# Shaping a minibinder for a DUF2007 domain-containing protein

Here is our target, a DUF2007 domain-containing protein from Ignavibacteria: MLKSEQEHLICSTCKHEVLRSNDFCPHCGDIFDANVACLHHHNVPAEGVCIICAEPLCAECGCWVRGQYLCRKHAAYEIVEGMVRIFGVSDEAQARFADTCLKQAGLHPLVFSRKASPISMGGADYTLFTASGDFDGHIINEIKVMVPCQEVAQAEKVLQELEILPA

And here is our starting minibinder, 83 residues long: QPVDLSNYRRRSPMVYNLTDSNGNPFYVVRSIYEQNGKYAVKLRVYDADSDPYYEEEYIIDEVFDSEEEAREYAREKIRELRQ

Modelled complex:
């Protein structure tokens, strides 16, 4: 037990370090056990595990998106280095409220902002700025609330209960 | 006494399509549940061609301190089912 954290392997698909005990790579969804089947089609081998909902799925139920396995529901989600955009808004106060509520629920959100504005004179929120490869060449005034993949379900539930996201 | 899962969140469902020692196919849906840093295991065992009313369900009496321990315990139990 105490040595399990020291027993790591390298995922051959994504090259991230994973625990030897893992059934699948939590970074990309690659499956380590030959007997894993699709959750919805138990006679069909799973192609991967959705890194967001952790469900094993076949090619009809999920797909590879830029080297990460995702179910149909989560295939459209924006994912950057294991962080998933769950909420985007232009209102900084609302973004900060969501961030606070998620932290109080024990989650680990991050708030990112890229403002479509001139160089800040100390008022712009560029300190939250990160390089964005996901915008189509335009800077937009969106504030993103992001959580780790494994926290998405709980984060969405919290924000739905607060009526920030639809039920 | 089985663990009450009503306040637990389901985390890591896995489905294993297996063959027992007599060559009979079956599958296991293994679910790991989590609440406040504690982990529980549920196994549902089906005959691969059976009506769902032939399923058998185990909710493990023990709560684990880590997901790794829960996964390893589930592996042991699944290995026992394959005999």
């Amino acid at each position: 037990m105490l040595k399990s954290e020291q027993e790591h392997l390298i995922c051959s698909t994504c090259k991230h370090e994973v625990l030897r005990s893992n059934d699948f790579c939590p970074h990309c969804g690659d499956i380590f056990d030959a007997n894993v089947a699709c959750l919805h089609h138990h006679n069909v081998p799973a192609e991967g595990v959705c890194i967001i909902c952790a469900e094993p799925l076949c090619a009809e139920c999920g797909c590879w998106v830029r080297g990460q396995y995702l179910c149909r529901k989560h295939a459209a989600y924006e994912i950057v280095e294991g962080m998933v955009r769950i909420f985007g808004v232009s209102d900084e106060a609302q973004a900060r409220f969501a961030d606070t509520c998620l932290k109080q629920a024990g989650l680990h959100p991050l708030v990112f902002s890229r403002k479509a504005s001139p160089i800040s004179m100390g008022g712009a929120d560029y300190t939250l700025f990160t390089a964005s490869g996901d915008f189509d060449g335009h800077i937009i005034n969106e504030i993103k609330v992001m959580v780790p993949c494994q926290e998405v379900a709980q984060a969405e539930k919290v924000l739905q209960e607060l009526e920030i996201l639809p039920a | 006494q089985p663990v009450d899962l009503s306040n637990y969140r389901r985390r890591s469902p896995m489905v294993y399509n297996l063959t027992d020692s007599n060559g009979n196919p079956f599958y296991v849906v293994r679910s790991i549940y989590e609440q406040n840093g504690k982990y529980a295991v549920k196994l549902r065992v089906y005959d691969a061609d059976s009506d769902p009313y032939y399923e058998e369900e185990y909710i493990i009496d023990e709560v684990f301190d880590s997901e790794e321990e829960a996964r390893e315990y589930a592996r042991e139990k699944i290995r026992e089912l394959r005999q």

Let's look at the site. The binder's first strand pairs with the target's backbone at N35 and A37, near hydrophobic target residues V36, L39 and P56. Its second strand and first helix reach a polar target loop, S21 to D23. Every structure and outcome we discuss is computed, with nothing measured in a lab. We compare each design with the best so far, which I'll call the reference.

## The first strand

We begin with Y16→R. The binder's tyrosine rests against target D33 and V36. Taken on its own, this mutation is predicted to disfavor binding. Arginine forms a salt bridge with D33 and a hydrogen bond to the target's A34 backbone, but leaves V36. The new polar contacts apparently cannot replace the ring's packing.

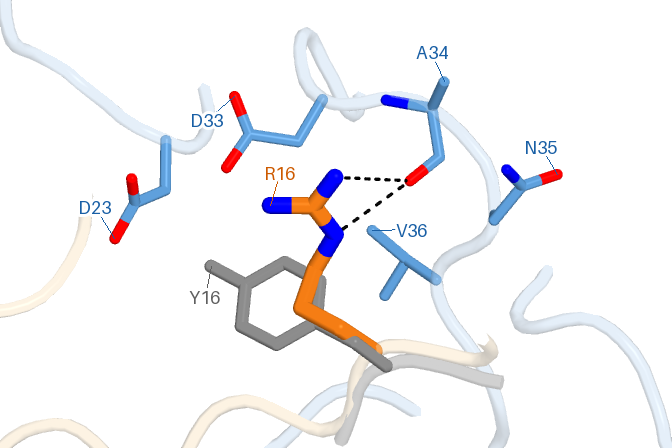
Y16→R, with the old side chain in gray, the new one in orange, and target residues including D33, A34 and V36 in blue. In every panel, a dashed line is a polar contact in that particular model; only those that persist from model to model count as bonds in the text.

Next is P13→V, where the proline touches target E55. With valine, the modelled binder appears to hold the target more tightly, so this becomes our reference. Valine keeps E55 and adds target L39, while binder R9 gains a hydrogen bond to target Q154. A branched, hydrophobic residue probably suits both the strand and the neighboring leucine.

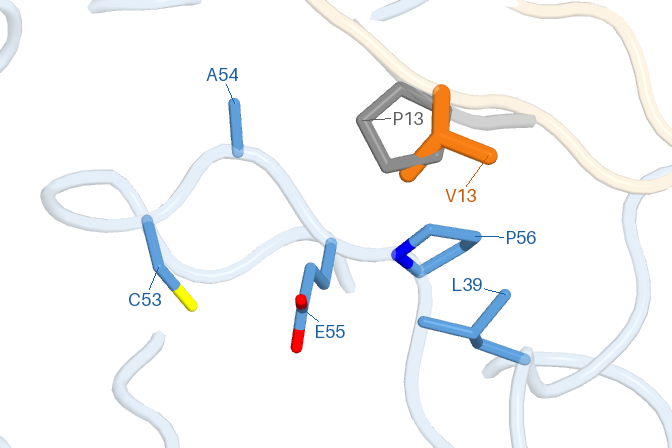
P13→V beside target L39, A54 and E55.

Now V13→L lengthens that side chain between target L39 and E55. The predicted affinity falls, and we keep valine. Leucine still reaches L39 but loses E55, suggesting that shape matters here as well as hydrophobicity.

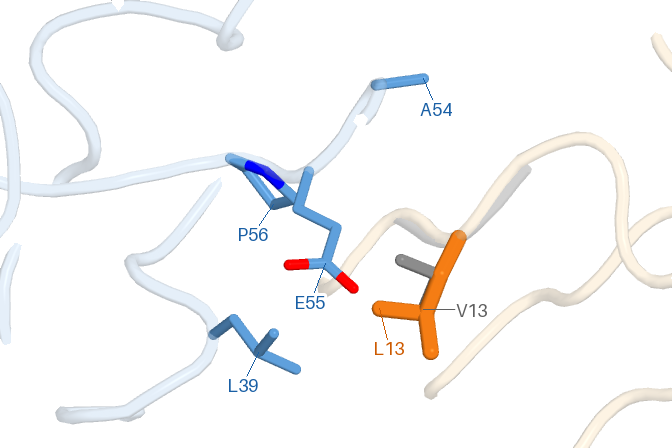
V13→L beside target L39, A54 and E55.

## The helix and the strand's center

On the helix, R75→K changes an arginine that hydrogen-bonds to the target's S21 backbone and pairs with its D23. Computed affinity roughly holds, and the reference stays. Lysine makes both interactions, which may be enough, although some contacts elsewhere drop away.

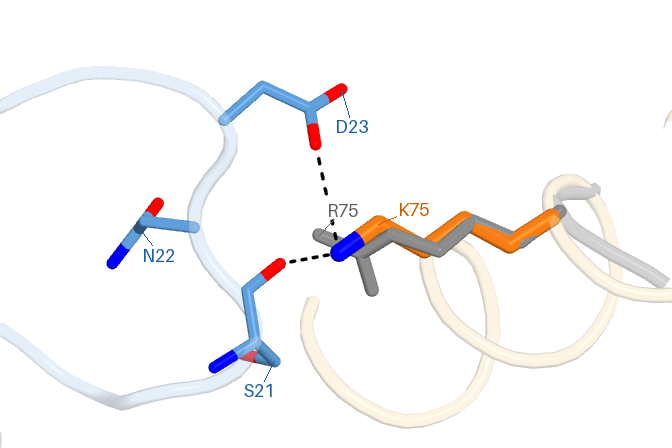
R75→K with target S21, N22 and D23.

Back on the first strand, we have V15→M. This valine pairs with the backbone of target A37 and nestles against A37, L39 and H42. When methionine enters the reference, predicted binding declines. All those contacts survive and target C38 joins them, so contacts alone don't explain the result. Perhaps the flexible chain costs more to hold in place.

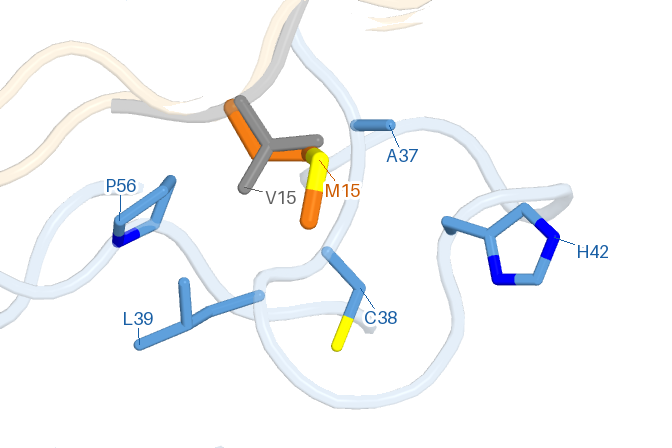
V15→M among target A37, C38, L39 and H42.

R71→L replaces a helix arginine that hydrogen-bonds to target S21 and N22, including the S21 backbone. By itself, the mutation appears to disfavor binding in the prediction. Leucine finds no lasting contact, presumably because its side chain offers this polar loop no hydrogen bonds.

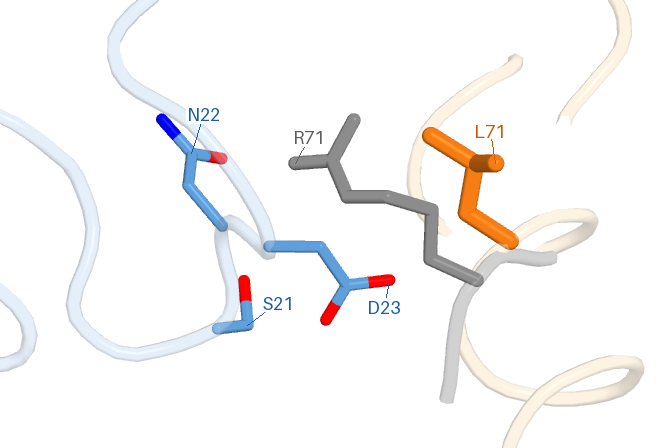
R71→L facing target S21, N22 and D23.

## A binder loop and the paired strand

V63→P sits in a binder loop, where valine has no stable contact with the target. With proline, the binder is predicted to bind more tightly, and our reference now carries P13→V/V63→P. Proline has no stable contact either, and binder R75 loses its salt bridge to target D23. The contacts leave the gain unexplained, though a stiffer loop is one possibility.

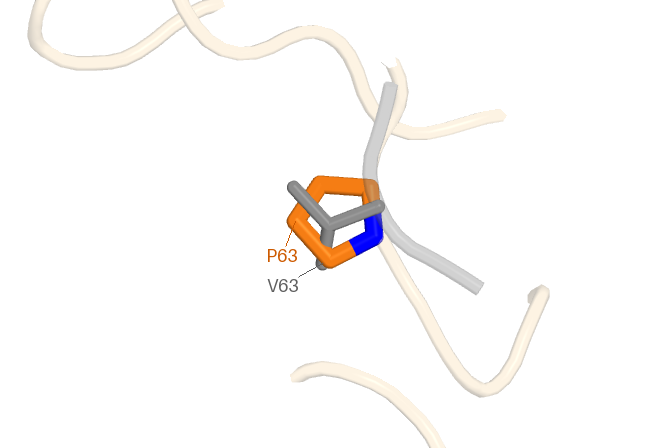
V63→P, with no target residue near enough to be drawn.

Consider N17→P. The asparagine pairs backbone to backbone with target N35 and also hydrogen-bonds to the backbone of target H42. Here the modelled affinity falls sharply. Both bonds disappear, and proline merely leans on target A37. Lacking an amide hydrogen, it probably interrupts the strand pairing.

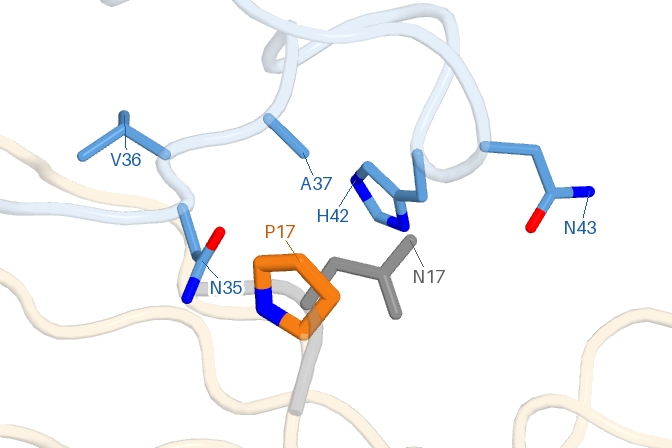
N17→P near target N35, A37 and H42.

Next door is Y16→Q. In the current reference, the tyrosine lies against target D33 and V36 and hydrogen-bonds to D33. As a result of the mutation, predicted affinity decreases greatly. The binder can't be placed reliably, so we have no new contacts to read. Together with the arginine design, this suggests that a flexible polar chain cannot stand in for the ring.

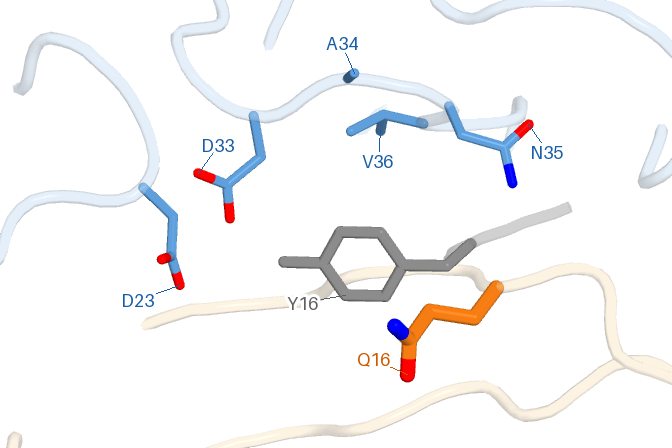
Y16→Q with target D33, N35 and V36.

V13→P restores the starting residue. In this reference, valine touches target L39 and E55 and shares a backbone hydrogen bond with target A54. When proline returns, computed binding declines. It only grazes target A54 and P56, and binder R10 loses its salt bridge to E55. So valine's advantage may involve both backbone and side chain.

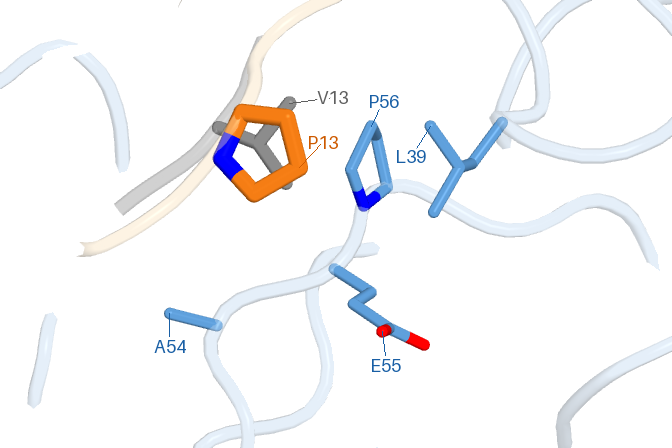
V13→P beside target L39, A54, E55 and P56.

Earlier in the strand, R11→K changes an arginine that just brushes target A54. Taken alone, it is predicted to be about neutral for binding, and we keep arginine. Lysine brushes the same residue, so this position probably asks little of either side chain.

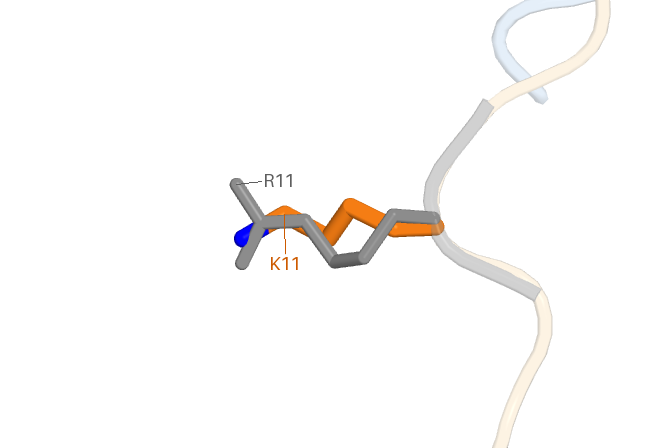
R11→K, with no target residue within drawing range.

V15→W puts a large ring where valine meets target A37, L39 and H42. With tryptophan, the binder is expected to bind far less tightly. The backbone bond survives, but the L39 contact goes, and binder Y27 leaves H42. The ring seems too bulky for this patch.

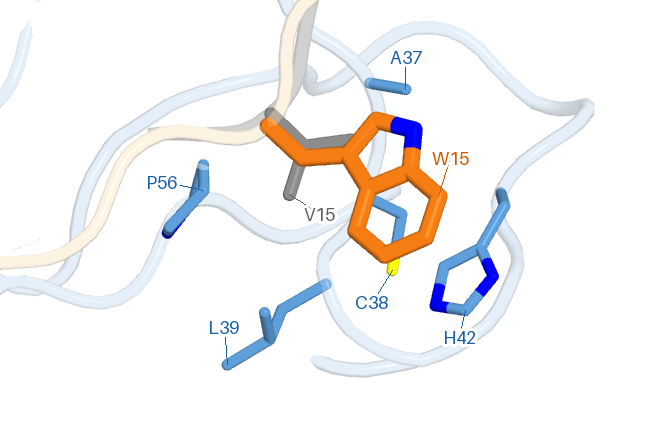
V15→W among target A37, L39 and H42.

V15→G instead removes the side chain from those same three target residues. The predicted affinity drops. Glycine retains only the backbone bond to A37, while binder Y27 and V29 pick up contacts with A37 and L39, respectively. Across methionine, tryptophan and glycine, I infer that this space is best filled by something compact.

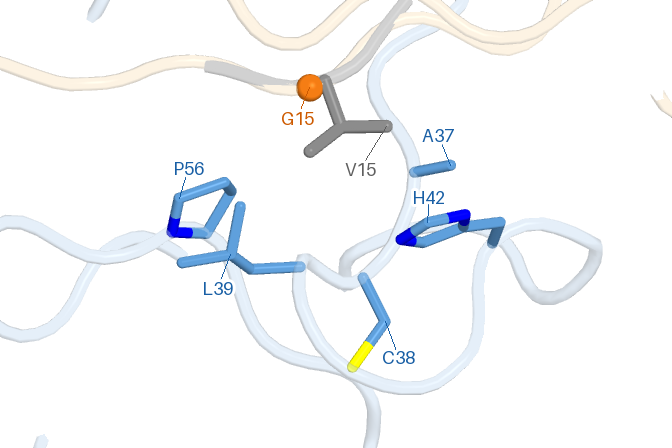
V15→G among target A37, L39 and H42.

## The polar contacts

R71→Q returns us to the arginine that bonds with target S21 and N22. Computed affinity decreases steeply as a result. Glutamine still hydrogen-bonds to both, but misses the S21 backbone. Like leucine, it lacks arginine's reach and charge, which may account for both losses. The contacts don't clearly explain why this drop is so large.

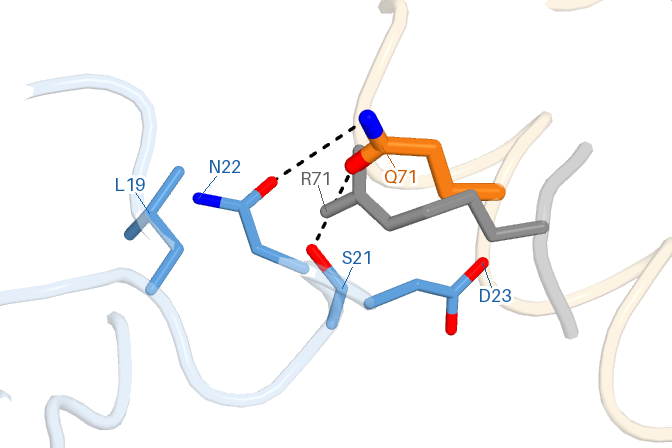
R71→Q facing target S21, N22 and D23.

On the second strand, R30→W replaces an arginine that forms a salt bridge with target D23. When tryptophan is introduced, modelled binding declines dramatically. It makes no persistent target contact, and binder Y16 and R71 lose their hydrogen bonds to target D33 and the S21 backbone, respectively. Lost charge and added bulk may both unsettle this network.

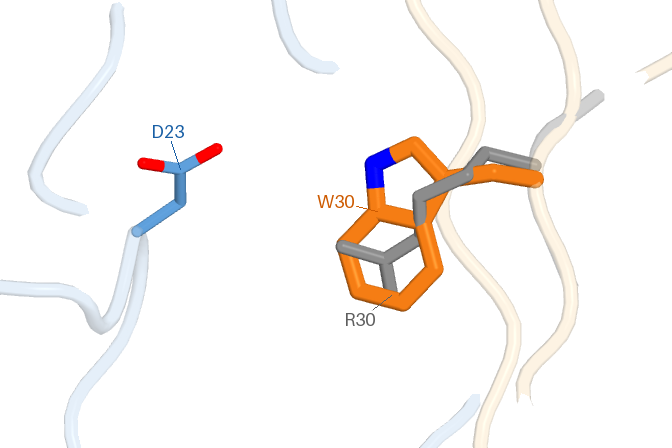
R30→W next to target D23.

Now take N17→Y, at the asparagine that bonds to the backbones of target N35 and H42. On its own, the mutation appears roughly neutral for predicted binding, so asparagine stays. Tyrosine keeps the N35 pairing and trades the H42 bond for packing against target N43. Compared with proline, this suggests that the backbone matters most here.

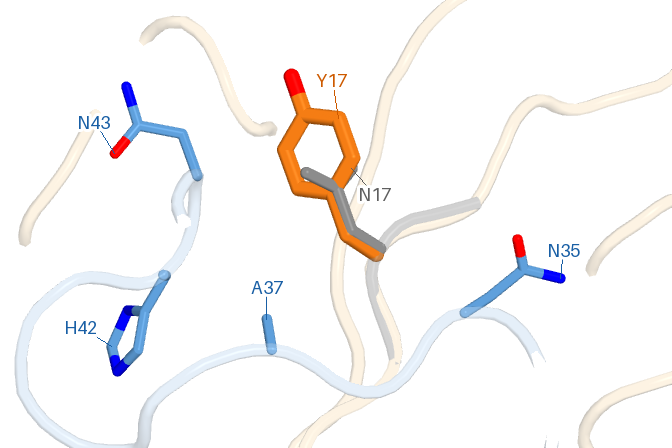
N17→Y near target N35, H42 and N43.

## The whole interface

Our best design carries P13→V/V63→P. Its modelled interface is confident, and its predicted binding is far better than that of the starting design.

Here is its sequence: QPVDLSNYRRRSVMVYNLTDSNGNPFYVVRSIYEQNGKYAVKLRVYDADSDPYYEEEYIIDEPFDSEEEAREYAREKIRELRQ

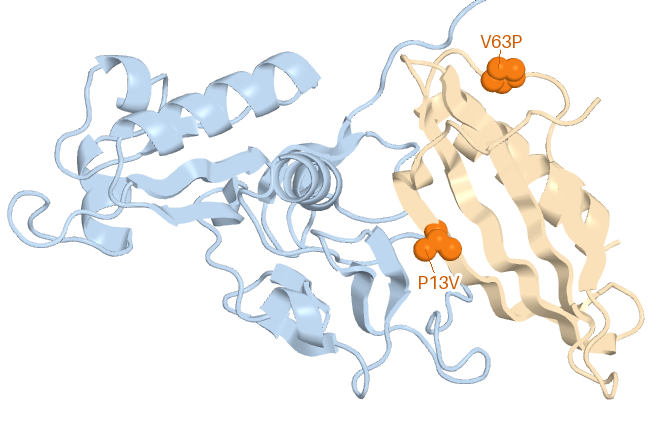
The final complex, with the target in pale blue, the binder in pale orange, and the side chains from P13→V/V63→P as orange spheres.

So what does this target want? The predictions favor a binder strand whose positions 13, 15 and 17 pair with the backbone of target A54, A37 and N35. They favor compact valines at 13 and 15 against target L39, and tyrosine at 16 across target D33 and V36. Position 17 accepts asparagine or tyrosine.

At the target's polar loop, they favor arginine at binder position 30 for D23, and at 71 for S21 and N22. Either arginine or lysine serves at 11 and 75, and proline is preferred to valine at loop position 63.

They argue against proline at 13 or 17, leucine at 13, and either extra bulk or glycine at 15. They also discourage trading the ring at 16 for a flexible polar chain, or the arginines at 30 and 71 for uncharged residues.